Interviewer: The target is the DRBM domain of ribonuclease 3 from Streptococcus thermophilus: DYKTALQERLQVNGKVDITYTVIDESGPAHAKEFTMQVAVDGKELSTGFGKSKKLAEQAAAKSALEQLGN

The starting binder is an antibody Fv: VH: QVQLVESGGGVVQPGRSLRLSCAASGFTFSNHKMHWVRQAPGKGLEWVAVMNARGTYTDYVDSVKGRFTISRDNSKNTLYLQMNRLRAEDTAVYYCARGKYEKIEGSGGDEILSLDVWGQGTTVTVSS VL: DIQMTQSPSSLSASVGDRVTITCRASQGIGNYLGWYQQKPGKAPKRLIYAASNLASGVPSRFSGSGSGTEFTLTISSVQPEDFVTYYCLQYLGDRLTFGGGTKVEIK

Modelled complex:
Amino acid sequence: DYKTALQERLQVNGKVDITYTVIDESGPAHAKEFTMQVAVDGKELSTGFGKSKKLAEQAAAKSALEQLGN
Amino acid sequence: QVQLVESGGGVVQPGRSLRLSCAASGFTFSNHKMHWVRQAPGKGLEWVAVMNARGTYTDYVDSVKGRFTISRDNSKNTLYLQMNRLRAEDTAVYYCARGKYEKIEGSGGDEILSLDVWGQGTTVTVSS
Amino acid sequence: DIQMTQSPSSLSASVGDRVTITCRASQGIGNYLGWYQQKPGKAPKRLIYAASNLASGVPSRFSGSGSGTEFTLTISSVQPEDFVTYYCLQYLGDRLTFGGGTKVEIK
């Protein structure tokens, strides 16, 4: 679970505020595409997309982990 | 400060082409759905086209489909409108507008789109 | 496409009057509606989003109400700078539609 892994990585030195927000939603009702942003303490880390908000959140978390390295 | 600046307008004959540009600054352009909206002289506002943040989805008002192409270059923070086979009815001021998803207080956390920032517009005149 | 019928197309008012502008959608659009103000020669400015939420920096005399198919913009006490044109905008889905506009004129 990439969201859980990101939380653990970011909170090594204490609690931080991790937020996921919709930044884009487009396409016909059956084939919607969502883009989610993940931010820590108000600072954008990354974005991700998927066919649901939940999938887009996981993609955003995965991308954030990749930017942070290992 | 958040800013959008359109350019590329001019006077052209029917059947010709123009490419409009919209330079964005002061925000993360790649995180925003973008729109073109036009206004013919003395008339109301008409939505023209949309492109999602990733550049993978577009849609157009029916009167311009097949003639206009919206595009974006996220590395240059620029939105484009390629307008081919221009007609007299395409004469208008063309605005670009930023889409922004806003949280709605008391609505269970849903976000809703709005067009929160607009450029000053660029004028396209199609006349013989 | 969703059609937006805005009324009236123009109205006259005196400073201090209460002004009401309406928009009707051809189908239900929930609260996916905004109100915009446009001064002559200028780009539109956002007043209201999500039917009833006042945008930052907009005077509190502006308010929006409605949901579904019927929406209202109210100016509780019209000021000299408010004698301009107003548009509603629906944004259910990706294809947007403006109402025809309402020009508010000084009586």

Where does it sit?

Designer: Along the target strand from T21 to S26 and the G27–P28 loop, near strand residues E33, T35, E44 and F49 and helical K53. Numbering runs sequentially along each chain, without an antibody scheme. Structures and outcomes alike are computed, not measured, with each swap's effect inferred from a prediction of the interface. Each variant is compared with the reference, the best design so far.

Interviewer: What does heavy-chain K103E do?

Designer: It comes out far behind in the prediction. This CDR-H3 lysine has no lasting target contact, and with glutamate the complex cannot be placed reliably, so contacts offer no explanation.

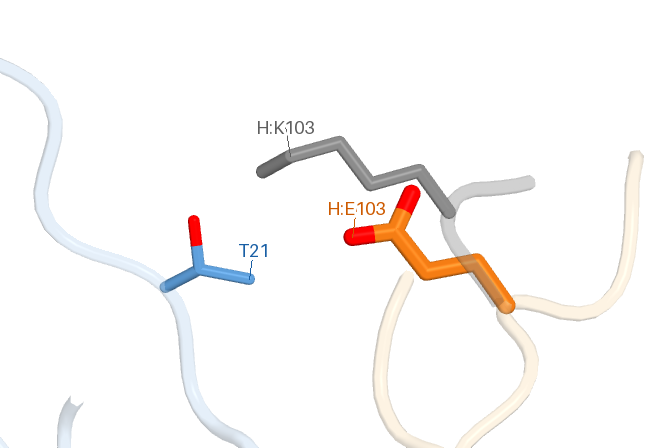
Heavy-chain K103E near target T21, with the old side chain gray, the new one orange and target residues blue. Here and below, any dashes link polar atoms that lie close in one sampled model; the description keeps to bonds found in a majority of the models.

Interviewer: And heavy-chain Y101N?

Designer: Far behind as well. This CDR-H3 tyrosine lies against target V22 through E25 and hydrogen-bonds to the E25 backbone. Asparagine leaves the binding position uncertain, plausibly because it is too small to cover that stretch.

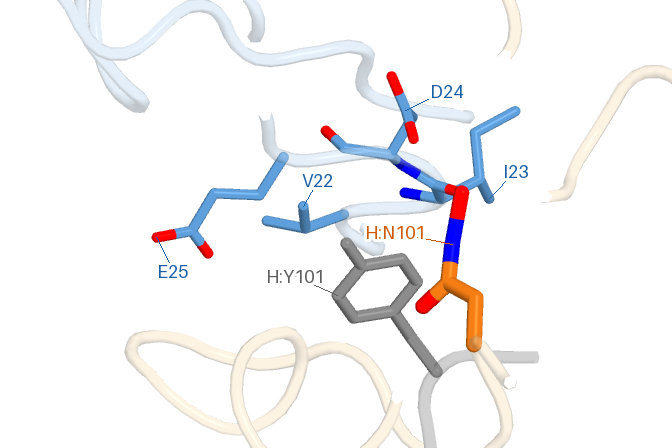
Heavy-chain Y101N with target V22 to E25.

Interviewer: What about light-chain L96P, in CDR-L3?

Designer: The prediction puts it behind. Neither residue keeps in touch with the target; proline may distort the loop, but that is a guess.

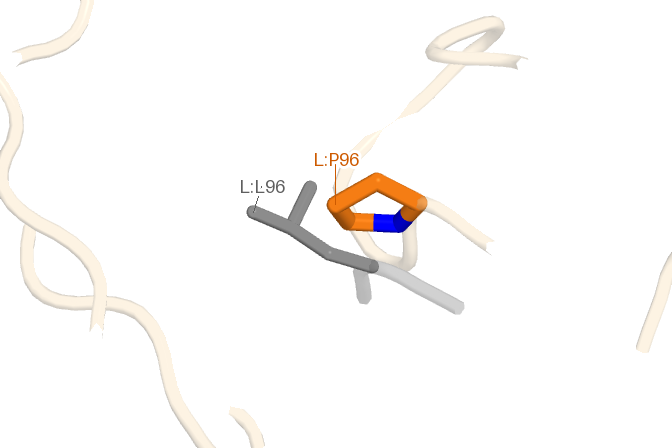
Light-chain L96P, with no target residue close enough to draw.

Interviewer: And light-chain Y91T, in the same loop?

Designer: That comes out ahead and becomes the reference. Neither tyrosine nor threonine holds a target contact, so the benefit is presumably indirect.

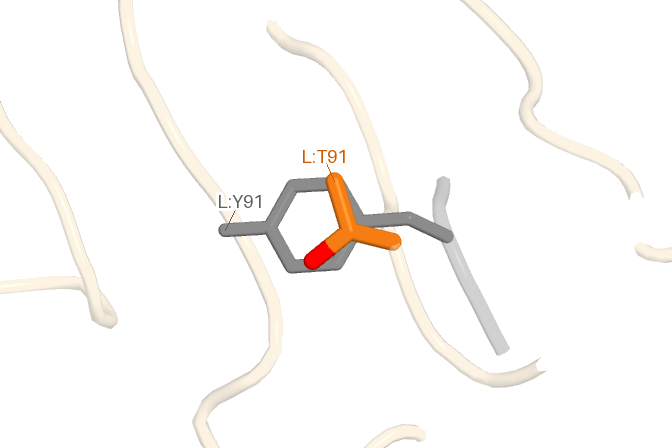
Light-chain Y91T, with no target residue within drawing range.

Interviewer: How does heavy-chain K103E/I112V fare?

Designer: It falls far behind. Neither CDR-H3 position engages the target consistently, before or after, which leaves the drop unexplained.

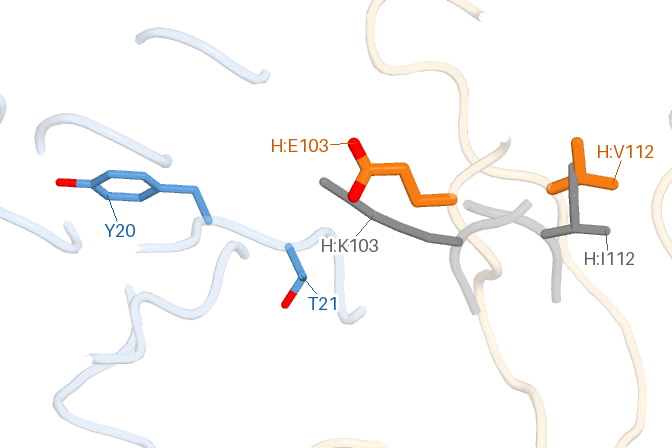
Heavy-chain K103E/I112V near target Y20 and T21.

Interviewer: What about heavy-chain Y57N with light-chain D94E?

Designer: Behind in the prediction. In CDR-H2, Y57 rests on target S26 and G27; asparagine gives up G27 and hydrogen-bonds to S26 and E33. Light-chain E94 keeps the aspartate's contacts with S26 and the G27 backbone. Heavy-chain R54 loses its salt bridge to target E33, which may outweigh the new bonds.

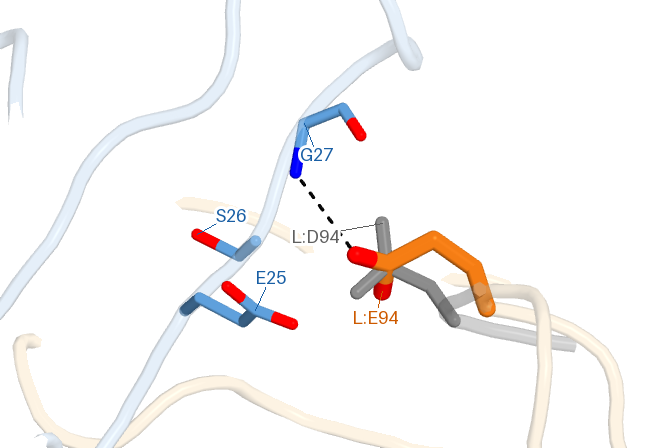
Light-chain D94E with target E25, S26 and G27.

Interviewer: And heavy-chain A53V/K103E?

Designer: The pair comes out ahead and joins the reference. In CDR-H2, valine keeps alanine's packing and backbone hydrogen bond with target D24 while also reaching I23, and heavy-chain R54 now leans against target E33. E103 still has no regular contact. A snugger fit is plausible, but valine is not tested alone, so neither swap gets the credit.

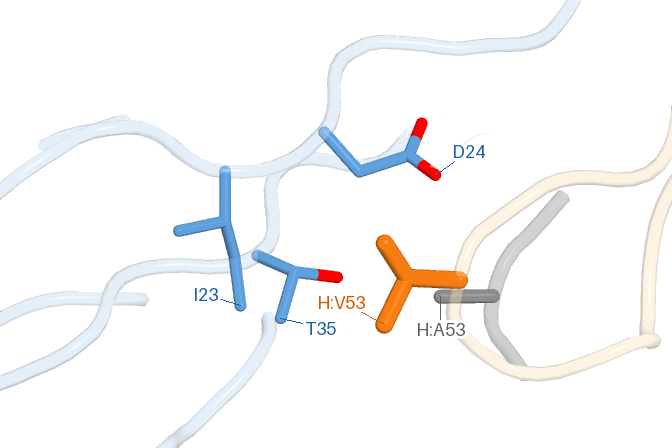
Heavy-chain A53V with target I23, D24 and T35.

Interviewer: What happens with heavy-chain N52D/Y57L?

Designer: It lands behind. N52, in CDR-H2, hydrogen-bonds to target S26, whereas aspartate puts a negative charge beside target D24. Leucine touches S26 but not G27. Heavy-chain K33 picks up a bond to S26, yet heavy-chain R54 and T56 both release target E33. Repulsion on this acidic patch probably contributes.

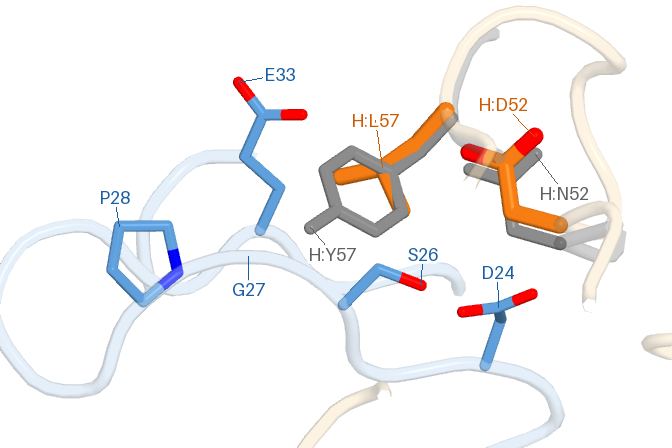
Heavy-chain N52D/Y57L with target D24, S26, G27, P28 and E33.

Interviewer: And heavy-chain G108P with light-chain Y32K?

Designer: The prediction places this ahead, and both swaps carry forward. Neither position, in CDR-H3 and CDR-L1 respectively, has a persistent target contact. Heavy-chain E111 trades a salt bridge with target K53 for contact with T21 and a hydrogen bond to the V22 backbone, while heavy-chain V53 leaves target I23. Proline may steady CDR-H3, though the two effects cannot be separated.

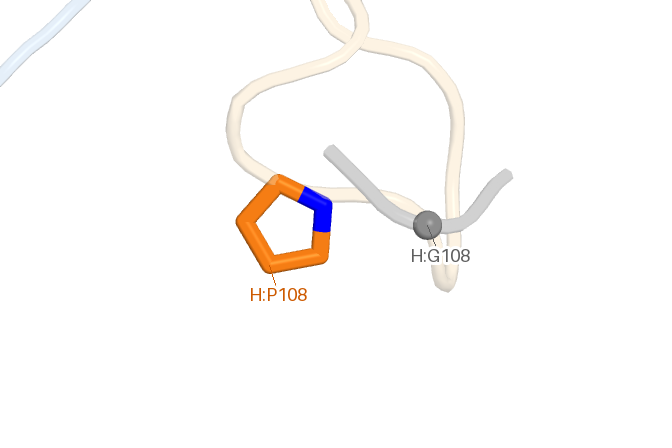
Heavy-chain G108P, with the old binder laid onto the new pose and no target residue near enough to draw.

Interviewer: How about heavy-chain N52V/Y101F?

Designer: Far behind. Valine touches target S26 without asparagine's hydrogen bond, and phenylalanine covers V22 through E25 without tyrosine's bond to the E25 backbone. Neighbouring contacts shift too. Each swap removes a polar group, suggesting that shape alone is not enough here.

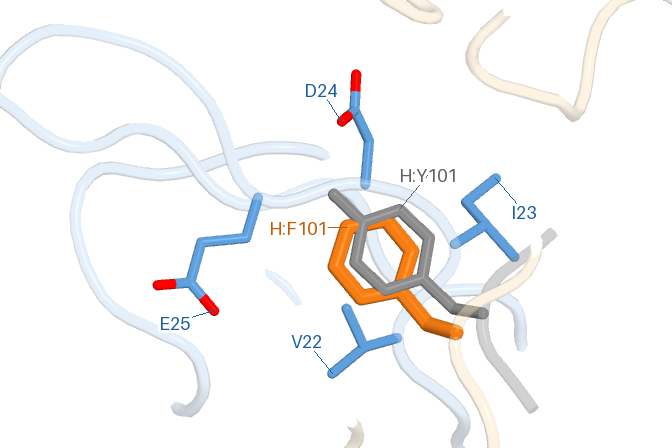
Heavy-chain Y101F with target V22 to E25.

Interviewer: And heavy-chain V53P/R54N?

Designer: This trails by a wide margin. Proline still touches target D24 but, lacking a backbone NH, cannot donate valine's hydrogen bond. Arginine lies against target E33 and F49 and salt-bridges E33; asparagine only grazes F49. Either loss could be costly.

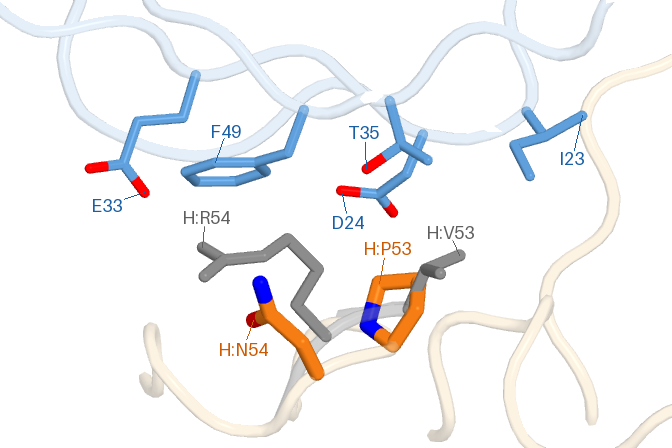
Heavy-chain V53P/R54N with target I23, D24, E33, T35 and F49.

Interviewer: What does heavy-chain K33Q/Y101V give?

Designer: It comes out behind. In CDR-H1, glutamine keeps lysine's bond to the target E25 backbone but reduces the D24 salt bridge to a hydrogen bond. Valine covers only target I23 and D24, losing tyrosine's backbone bond. Heavy-chain E103 gains a salt bridge to target K53, apparently too little compensation, and heavy-chain E111 drifts near the like-charged target E25.

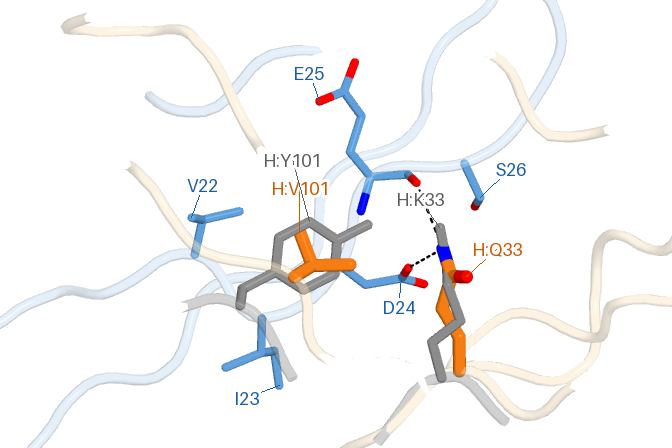
Heavy-chain K33Q/Y101V with target V22 to S26.

Interviewer: And heavy-chain N52Y/Y101W?

Designer: The prediction has it far behind. No dependable arrangement emerges, so there are no new contacts to compare with those along target V22 to S26. Two bulkier side chains may crowd the site.

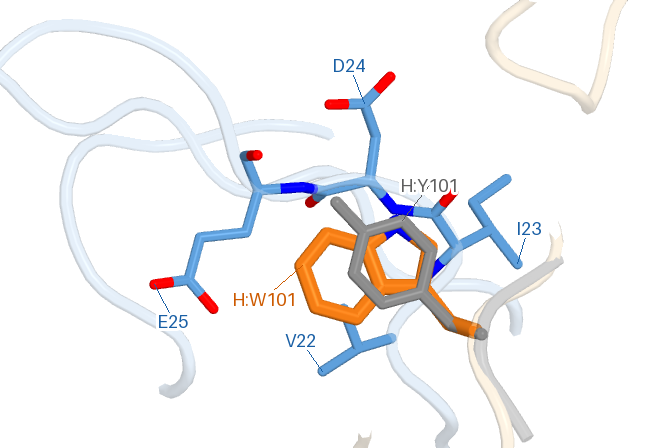
Heavy-chain Y101W with target V22 to E25, the variant laid onto the earlier design's pose.

Interviewer: What about heavy-chain N52R alone?

Designer: It ends up far behind. Arginine replaces the hydrogen bond to target S26 with packing and forms salt bridges to D24 and E33, but heavy-chain R54 and T56 lose their hold on E33. The new charge seems to displace partners that already suit that acid.

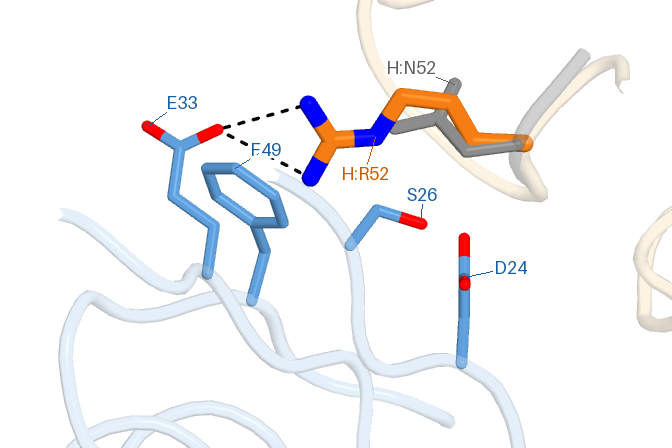
Heavy-chain N52R with target D24, S26, E33 and F49.

Interviewer: And heavy-chain V53Y?

Designer: Far behind the reference. Tyrosine stays against target D24 and adds packing and a hydrogen bond with T35, but loses the backbone bond to D24. Heavy-chain N31 also lets go of target I23 and E44, so the ring probably pushes CDR-H1 away.

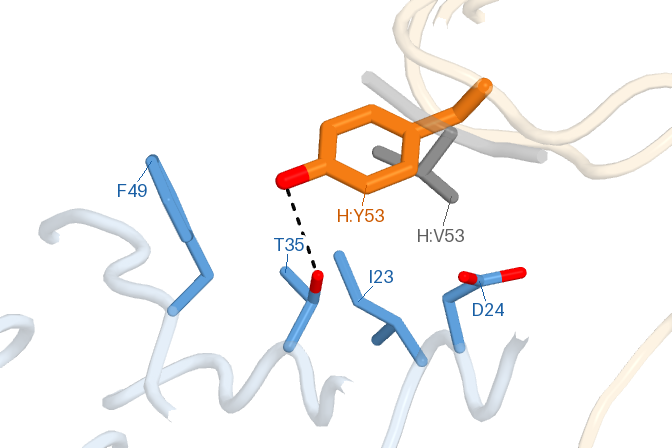
Heavy-chain V53Y with target I23, D24, T35 and F49.

Interviewer: How does heavy-chain N31R/Y101W do?

Designer: It comes out behind. Arginine keeps the contact with target I23, turns the E44 hydrogen bond into a salt bridge and reaches T47. Tryptophan covers the same stretch as tyrosine but bonds to the target backbone at I23 instead of E25. Heavy-chain E111 loses its T21 contact and V22 backbone bond, so the added bulk may disturb the surrounding fit.

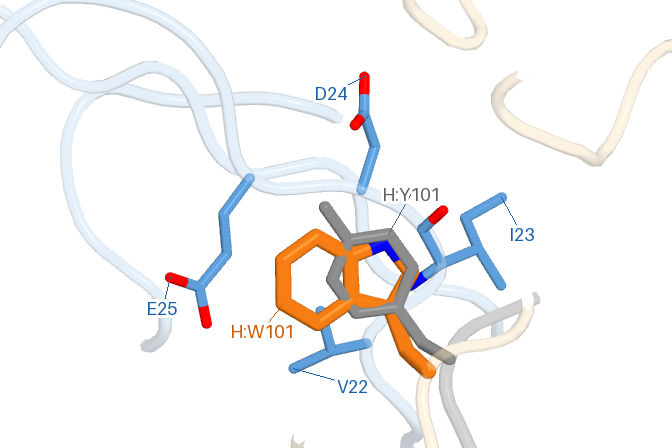
Heavy-chain Y101W with target V22 to E25.

Interviewer: And heavy-chain R54N/E111L?

Designer: That falls far behind in the prediction. Asparagine keeps target F49 but loses E33. Leucine keeps target V22 but loses T21 and the backbone hydrogen bond. Heavy-chain N52 also releases target S26. Both R54N variants fare poorly, which fits a need for the salt bridge, though neither isolates it.

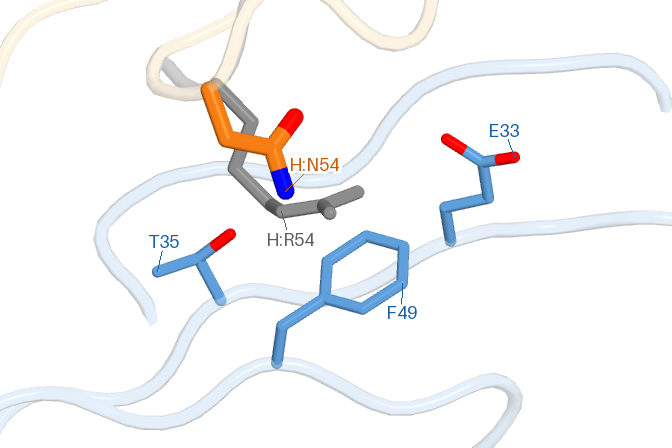
Heavy-chain R54N with target E33, T35 and F49.

Interviewer: Which design is best overall?

Designer: The one with heavy-chain A53V/K103E/G108P and light-chain Y32K/Y91T. It comes out far ahead of the start, with a confidently predicted interface: VH: QVQLVESGGGVVQPGRSLRLSCAASGFTFSNHKMHWVRQAPGKGLEWVAVMNVRGTYTDYVDSVKGRFTISRDNSKNTLYLQMNRLRAEDTAVYYCARGKYEEIEGSPGDEILSLDVWGQGTTVTVSS VL: DIQMTQSPSSLSASVGDRVTITCRASQGIGNKLGWYQQKPGKAPKRLIYAASNLASGVPSRFSGSGSGTEFTLTISSVQPEDFVTYYCLQTLGDRLTFGGGTKVEIK

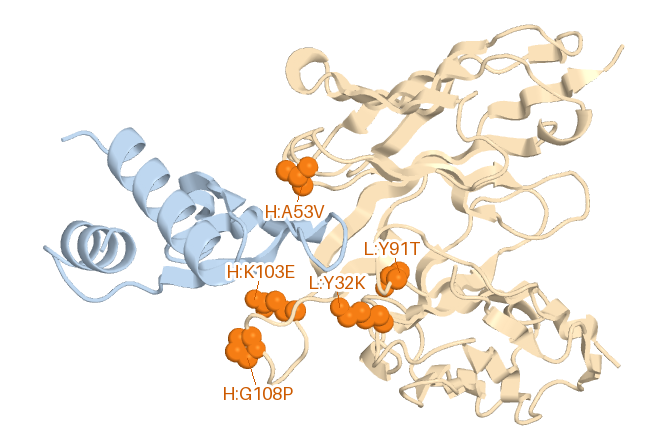
The final complex, with the target pale blue, the binder pale orange and the changed side chains as orange spheres.

Interviewer: So what does this target want from a binder?

Designer: The predictions favor positive charges at heavy-chain K33 and R54, facing target D24 and E33, with heavy-chain T56 also bonding to E33. They favor tyrosine at heavy-chain 101, to cover target V22 through E25 and bond to its backbone. Heavy-chain 52 suits a small, neutral, polar side chain for target S26, and heavy-chain 53 a compact one with its backbone NH free for D24.

Around that core, heavy-chain N31 meets target I23 and E44, while heavy-chain Y57 and light-chain D94 hold target S26 and G27. In CDR-H3, E111 meets target T21 and V22, and G109 and D110 engage target K53.

The predictions disfavor charge or bulk at heavy-chain 52, a large ring at heavy-chain 53, and new contacts that cost the existing bonds to target E33 or the strand backbone. Positions away from the target matter too, but depend on context: heavy-chain K103E appears in both losing and winning variants.